The starting design is an antibody Fv set against a bacterial HicA family toxin from a type II toxin-antitoxin system. Every structure and binding outcome here is a computational prediction, not a measurement. Residues are numbered sequentially along each chain.

Target: MKSYSSREVIKALQADGWYQVNVVGSHHQFKHPTKKGRVTVKHPDKDIPRKTLDSIERQSGLRFR

Starting design: VH: QVQLVQSGAEVKKPGSSVKVSCKASGGSISDMAISWVRQAPGQGLEWMGWIIPIIASTNYAQKFQGRVIITADESSNTAYMELNSLKSEDTAVYYCAKLEQIYDSRRGHPDAPYLGIWGQGTMVTVSS VL: DIVLTQTPLSLPVSLGDQASISCRSSQSLLDNDGDDVLHWYLQKPGQSPKLLIYKASNRFSGVPDRFSGSGSGTDFTLKISRVEAEDLGVYFCSQPDSSSIYTFGAGTKLELK

Predicted starting complex, target first:
């Protein structure tokens, strides 16, 4: 399984048009102007767990490999 | 100022493959989302798929699933679209396009994304 | 898998005419924030498409006020109050789907009679 850092995931979200709306502790929350819901990313994190990537996929529509 | 420059026109035989390049300048493709859109002569626009190069995330339109491969090479700042098993109906101009954000100062954040920066197009002709 | 159906496919006009182009979506494009996620592009001859109207009714920067968008849910309309020569070309409605897939209508060619 490929590993992804929070930095890479956040850049990917921003490239897709997600923008940060809140930071609570280490948790960064993102919204999209045309997609429903929020995406939360713990940052910094060098190696995001696969279950967390799956959640980000469901909320964002991005696919991680 | 970001620009997208595509490879030149190609003539292909049915059953072969084509790989069109899209080189970015004025910005890193690692910060971009790149779509591929084609237009057959006299026809409408047809979205094929996209890539987010920083994580190599791809989504393909159902019609092209299994025939299209979209890739990117960060070192050359270039995205690629490969279309396999070509047929005469694949004759079209192929565009790459960068996702852009509308910024509305009244909202204080980006608004709806759109395809804002387009390559010049690459004519691919499939004929025997 | 959203389908956008444009009518008419060809719209012959004289300069100065009012023009009206329809786009119907197979599913509601209204999001939870009350925005209709539908864009209109104009492709002039020999050019790539350019954004004209975003989110059903908002004119993009530099678009003349003779262009207006309206509608909600599944039915959308683009109107040109007085057609000028620079308005000729093909108009596409488009939407990004919630899974990051883009859909275009088949286009409406605005052309001189």
């Amino acid at each position: 399984m490929k590993s992804y850092s929070s930095r890479e995931v956040i850049k990917a979200l921003q490239a897709d048009g997600w923008y940060q709306v809140n930071v609570v502790g280490s948790h960064h929350q993102f919204k999209h102007p045309t997609k429903k819901g929020r995406v939360t990313v713990k940052h910094p994190d060098k190696d995001i767990p696969r279950k967390t990537l799956d959640s980000i996929e469901r909320q964002s529509g991005l696919r991680f490999r | 100022q970001v620009q997208l420059v595509q490879s030149g026109a190609e003539v292909k035989k049915p059953g072969s493959s084509v790989k069109v390049s899209c080189k970015a300048s004025g910005g890193s493709i690692s910060d971009m989302a790149i779509s591929w859109v084609r237009q057959a002569p006299g026809q409408g626009l047809e979205w094929m798929g996209w890539i987010i190069p920083i994580i190599a995330s791809t989504n393909y339109a159902q019609k092209f699933q299994g025939r299209v491969i979209i890739t990117a090479d960060e070192s050359s700042n270039t995205a690629y679209m490969e279309l396999n098993s070509l047929k005469s109906e694949d004759t079209a101009v192929y565009y790459c396009a960068k996702l852009e954000q509308i910024y509305d100062s009244r909202r204080g954040h980006p608004d709806a994304p759109y395809l804002g920066i387009w390559g010049q197009g690459t004519m691919v002709t499939v004929s025997s | 898998d959203i389908v956008l159906t444009q009518t008419p496919l060809s719209l012959p006009v004289s300069l100065g005419d009012q023009a009206s182009i329809s786009c119907r979506s197979s599913q509601s494009l209204l999001d939870n924030d009350g925005d209709d996620v539908l864009h209109w592009y104009l492709q002039k001859p020999g050019q790539s498409p350019k954004l004209l109207i975003y989110k059903a009714s908002n004119r993009f920067s530099g678009v003349p006020d003779r262009f207006s968008g309206s509608g909600s849910g599944t039915d959308f309309t683009l109107k040109i109050s007085r057609v000028e020569a620079e308005d000729l070309g093909v108009y596409f409605c488009s939407q990004p789907d919630s899974s990051s897939i883009y859909t275009f209508g088949a286009g409406t060619k605005l052309e001189l009679k």

Heavy-chain CDR-H2 lies against the target's helix around A12 and its tail around R63. CDR-H3 meets target Y19, while the light chain reaches the target loop carrying T34 and K35. This design is the first baseline.

Does heavy-chain H109K+D111A with light-chain N32F+S100N compromise recognition? H109 packs on target Y19, D111 and N32 graze target P33 and K36 respectively, and S100 hydrogen-bonds to target K35.

No, predicted recognition is essentially unaffected, and the baseline stays. Each replacement keeps much the same contact, including the bond from N100 to K35, which may explain the tie.

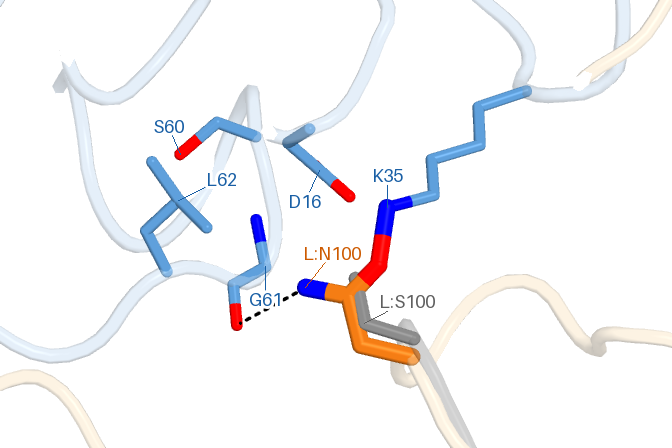
Light-chain S100N near target D16 and K35, with the old side chain gray, the new one orange and target residues blue. Here and below, any dashes link polar atoms that lie close in one sampled model; the text counts only contacts that most of the models share.

What is the expected effect of heavy-chain S57E? The serine hydrogen-bonds to the backbone of target R63.

It is expected to diminish binding greatly. E57 rests against R63 without that bond or a salt bridge. A short hydroxyl that reaches the backbone seems more useful here than an opposite charge.

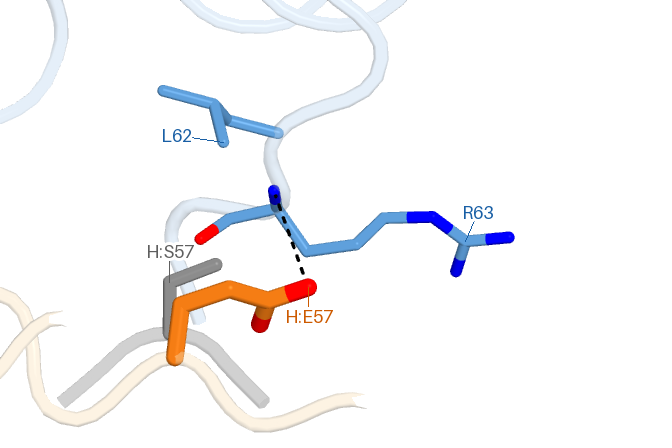
Heavy-chain S57E beside target L62 and R63.

Up, down or flat: predicted binding after heavy-chain I55R? The isoleucine packs against target Y4, E8, A12 and F64.

Sharply down. The complex cannot be modelled with confidence, so the new contacts are unknown. A long, charged side chain probably fits poorly in this largely hydrophobic patch.

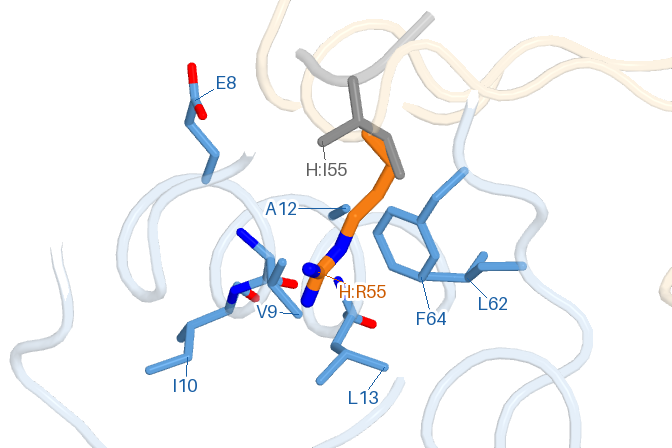
Heavy-chain I55R, overlaid on the earlier pose, among target E8, A12 and F64.

Is the binder improved by heavy-chain N59S+A112W+P113E with light-chain N32T? P113 packs on target H32. The others only brush the target: N59 at G61 and R63, A112 at P33 and T34, and N32 at K36.

It appears not; predicted binding is much worse. W112 packs on T34 and E113 hydrogen-bonds to target H32 and T34, but S59 and T32 lose touch. E113 also sits near target D16, so repulsion is a plausible, though unisolated, cause.

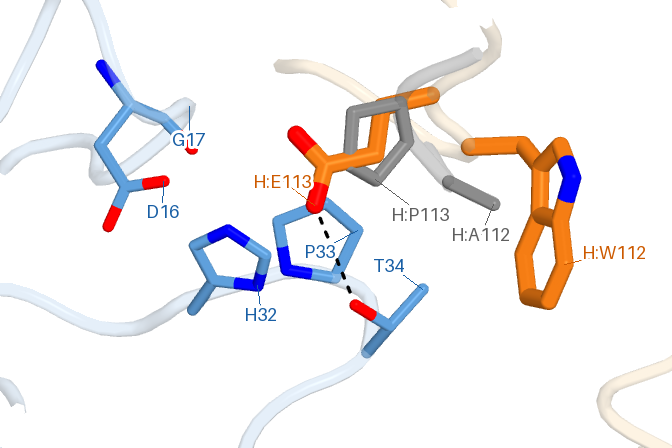
Heavy-chain A112W+P113E near target D16, H32 and T34.

Does heavy-chain I52Y+D111Q with light-chain S98V+S100G compromise recognition? I52 packs on target A12 and D111 grazes P33, while S98 brushes target K35 and S100 bonds to it.

Yes, predicted recognition suffers. Y52 shifts to target A15, D16 and L62, hydrogen-bonding to D16, and Q111 stays peripheral. Both light-chain positions let go of K35, which may outweigh the tyrosine's gains.

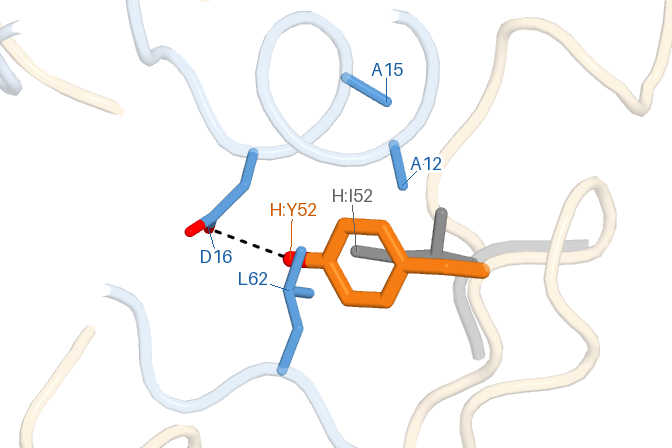
Heavy-chain I52Y beside target A12, A15, D16 and L62.

What should we expect from light-chain S100E alone, replacing the serine that bonds to target K35?

Binding is expected to weaken greatly. The glutamate makes no lasting contact, despite the lysine's positive charge. An acid may be unwelcome near target D16, though the contacts do not fully explain so large a drop.

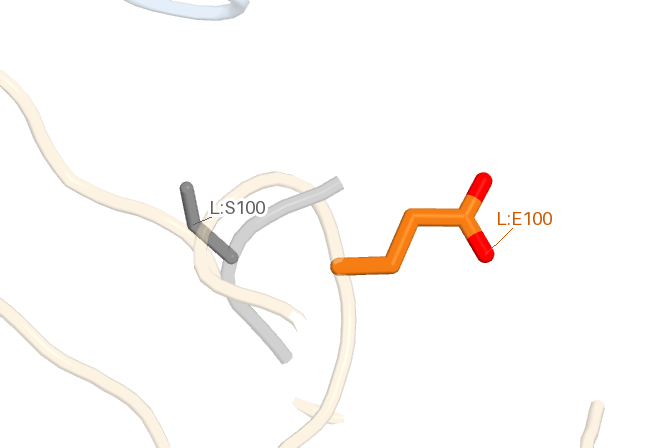
Light-chain S100E, with the old binder overlaid on the new pose and no target residue near enough to draw.

Up, down or flat after heavy-chain I52L+S57K with light-chain P96Y+S100V? I52 packs on target A12, S57 bonds to the target's R63 backbone and S100 to its K35, while P96 has no stable contact.

Far down, by prediction, with no reliable placement on the target. Removing both serine hydroxyls is a likely contributor, but the blame cannot be apportioned.

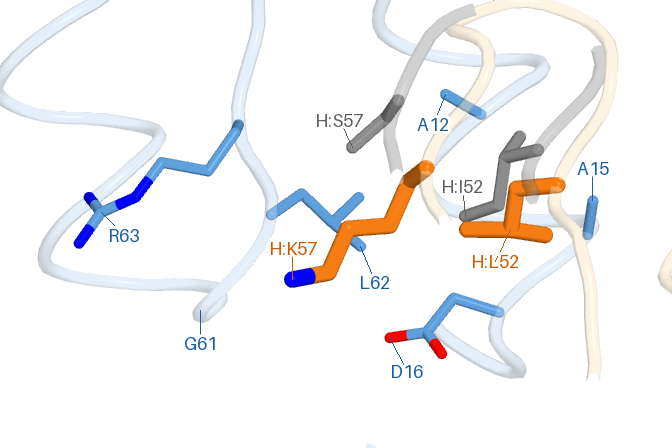
Heavy-chain I52L+S57K near target A12, L62 and R63.

Is the binder improved by heavy-chain S57M+T58R with light-chain N32Y+S100N? S57, T58 and S100 hydrogen-bond to target R63, R65 and K35 respectively, and N32 skims K36.

Apparently not; modelled binding worsens greatly. M57 packs on target L62 and R63, the R58 backbone bonds to R63, Y32 packs on K35 and K36, and N100 bonds to target D16. These gains may not repay the lost bonds at heavy-chain 57 and 58.

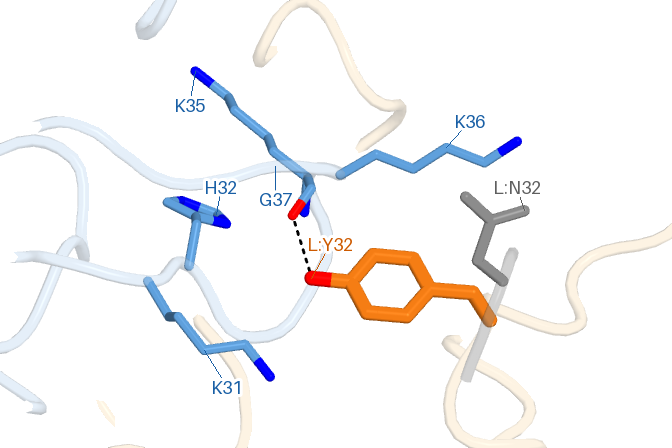
Light-chain N32Y beside target K35 and K36.

Does light-chain L29F compromise recognition? The leucine has no persistent contact with the target.

No, predicted recognition improves, and this becomes the baseline. F29 packs on target T34, which light-chain V37 releases. Light-chain N32 gains hydrogen bonds to the backbone of target H32 and P33, and heavy-chain Q101 to that of target G17. The benefit may come largely from reseating the neighboring loops.

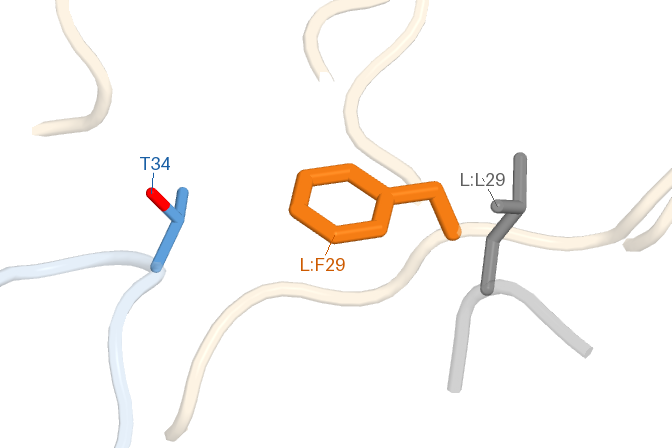
Light-chain L29F beside target T34.

What is the expected effect of heavy-chain I54V? The isoleucine lies against target E8, K11 and A12.

It is expected to have little effect and is not kept. Valine covers the same residues, so the extra carbon seems dispensable.

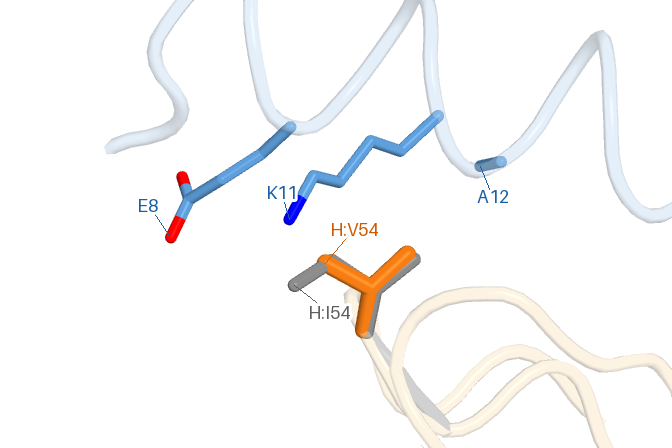
Heavy-chain I54V against target E8, K11 and A12.

Up, down or flat after light-chain F29Q, which replaces the ring on target T34?

Predicted binding is about flat, and F29 stays. Q29 loses contact, but light-chain D31 and V37 take over T34. Light-chain N32 gives up its P33 packing and K36 bond yet keeps its bonds to the target backbone. The ring itself therefore seems replaceable.

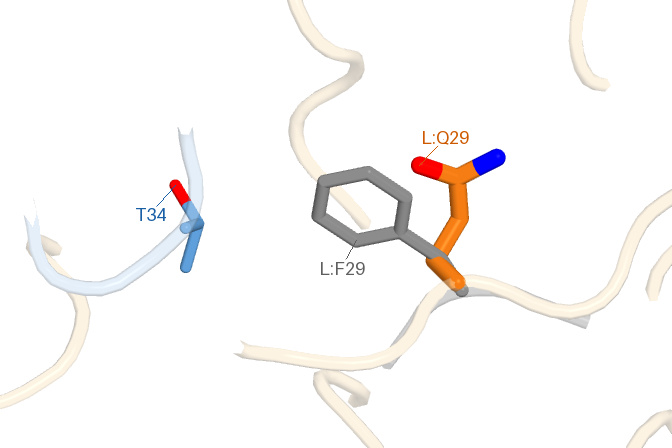
Light-chain F29Q beside target T34.

Is the binder improved by heavy-chain I55F+S57K with light-chain F29Y+S99D? I55 nestles among target Y4, E8, A12, L62 and F64, S57 bonds to the R63 backbone, F29 packs on T34, and S99 has no firm contact.

It appears not; predicted binding falls steeply, and no dependable pose emerges. Crowding at heavy-chain 55 and another loss of S57 are suspects, though neither is isolated here.

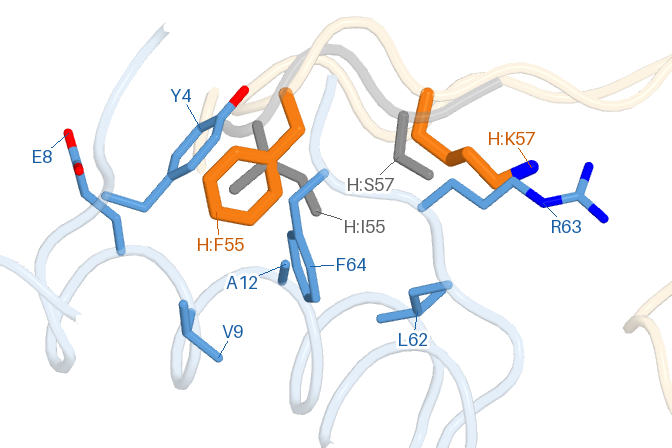
Heavy-chain I55F+S57K near target Y4, A12, R63 and F64.

Does heavy-chain A33L+I54V+D111T with light-chain S100N compromise recognition? A33 packs on target A15, I54 covers E8, K11 and A12, and D111 grazes P33. In this baseline S100 bonds to both target D16 and K35.

No, recognition is predicted to improve, and the whole set joins the baseline. L33, V54 and T111 keep the same partners, while N100 leaves K35 and bonds to both the side chain and backbone of D16. Light-chain N32 and S98 also pack on target T34. Fuller cover of A15 or the amide's hold on D16 could help, but no single mutation can claim the gain.

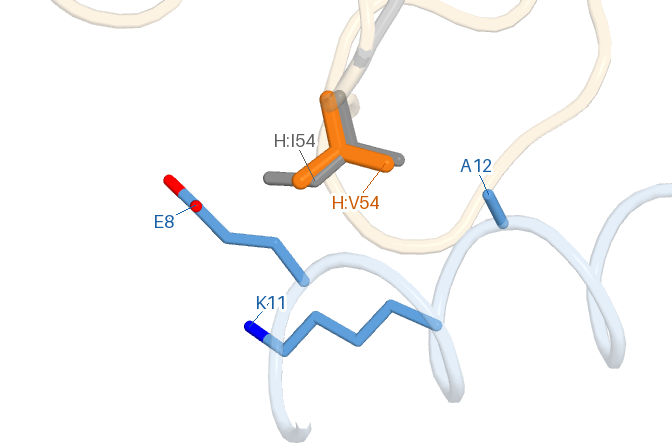
Heavy-chain I54V beside target E8, K11 and A12.

What should heavy-chain S30V do to binding? The serine just skims target K11.

Little change is expected, and the baseline stands. Valine only skims K11 too, as one might expect at the rim of an interface.

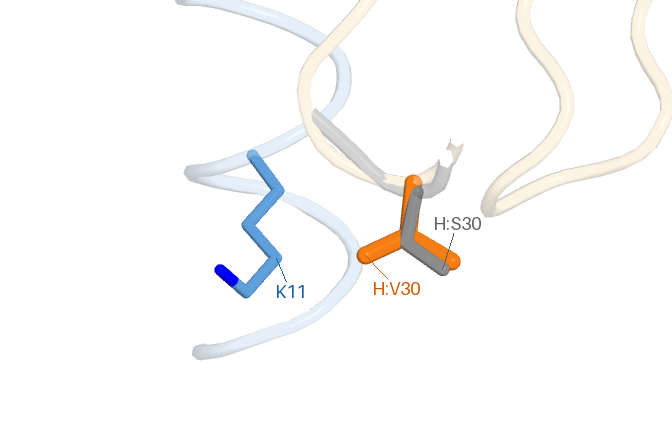
Heavy-chain S30V near target K11.

Up, down or flat after heavy-chain H109F+P113H with light-chain N32K+S98D? H109 packs on target Y19, and P113 brushes D16 and G17. N32 bonds to the backbone of target H32, P33 and K35 and to the K36 side chain, and S98 packs on T34 and K35.

Down, in the prediction. F109 keeps Y19, H113 meets P33 and the D98 backbone bonds to K35. However, K32 retains only its backbone-to-backbone bond with P33 and some packing, and heavy-chain Q101 leaves G17. Losing the asparagine's network is a likely cost.

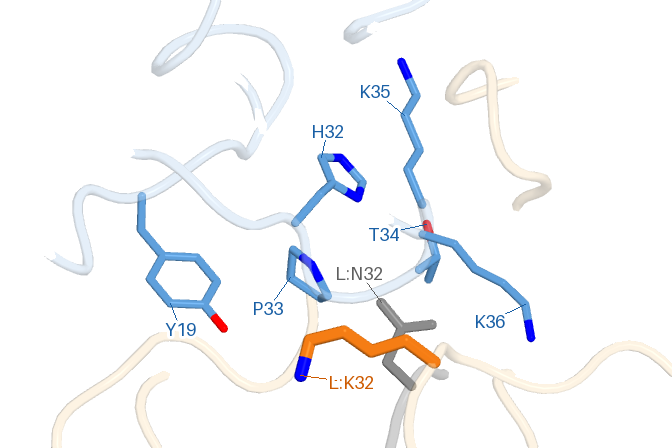
Light-chain N32K beside the target loop from H32 to K36.

Is the binder improved by heavy-chain L33A+S105R+T111S with light-chain S98G? L33 packs on target A15, S105 has no regular partner, T111 grazes target P33, and S98 lies on T34 and K35.

It appears not; predicted binding worsens. A33 still meets A15, R105 finds no partner and S111 stays marginal. G98 barely reaches K35, and both it and light-chain N32 lose T34. Thinner packing at T34 or A15 may be responsible.

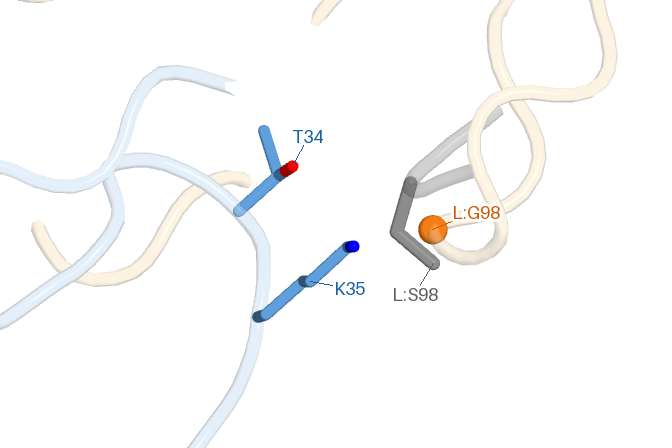
Light-chain S98G near target T34 and K35.

Does light-chain F29L compromise recognition? It restores the original leucine where the ring packs on target T34.

Yes, predicted recognition is compromised, and the mutation is dropped. L29 loses T34, and light-chain N32 loses its bonds to the backbone of target H32 and P33. Since glutamine preserved those bonds and was tolerated, they probably matter more than the ring's own contact.

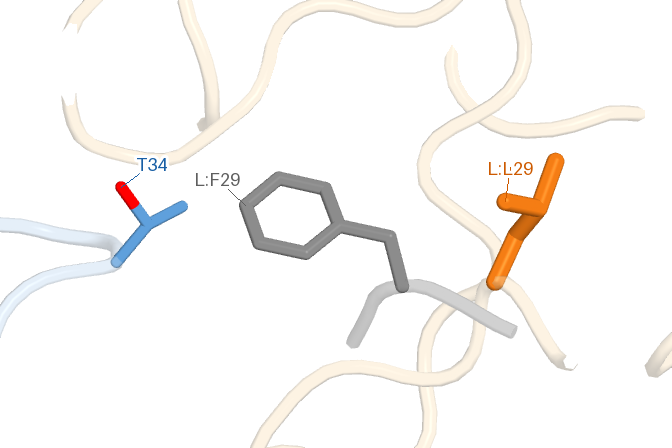
Light-chain F29L beside target T34.

The best design carries heavy-chain A33L+I54V+D111T and light-chain L29F+S100N. It is confidently modelled and is predicted to bind far better than the start.

Final design: VH: QVQLVQSGAEVKKPGSSVKVSCKASGGSISDMLISWVRQAPGQGLEWMGWIIPVIASTNYAQKFQGRVIITADESSNTAYMELNSLKSEDTAVYYCAKLEQIYDSRRGHPTAPYLGIWGQGTMVTVSS VL: DIVLTQTPLSLPVSLGDQASISCRSSQSFLDNDGDDVLHWYLQKPGQSPKLLIYKASNRFSGVPDRFSGSGSGTDFTLKISRVEAEDLGVYFCSQPDSSNIYTFGAGTKLELK

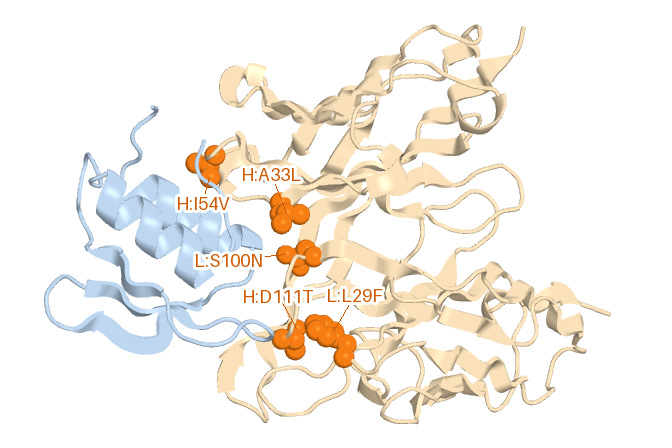
The final complex, with the target pale blue, the binder pale orange and side chains that differ from the start as orange spheres.

Against the target's helix and tail, the predictions favor aliphatic side chains at heavy-chain 33, 52, 54 and 55, covering A12, A15, L62 and F64, with either isoleucine or valine at 54. They also favor serine at heavy-chain 57 for the R63 backbone; every design replacing it fares much worse. Heavy-chain D31 forms a salt bridge with target K11, Q101 bonds to the G17 backbone, and H109 and P110 cover Y19.

On the light chain, they favor asparagine at 32 to grip the target's H32 to K36 loop, supported by phenylalanine or glutamine at 29 rather than leucine. Serine at 98 packs on T34 and K35, and a neutral hydrogen-bonding side chain at 100 holds D16. The clearest things to avoid are arginine at heavy-chain 55 and glutamate at heavy-chain 57 or light-chain 100, even where an opposite charge on the target looks inviting.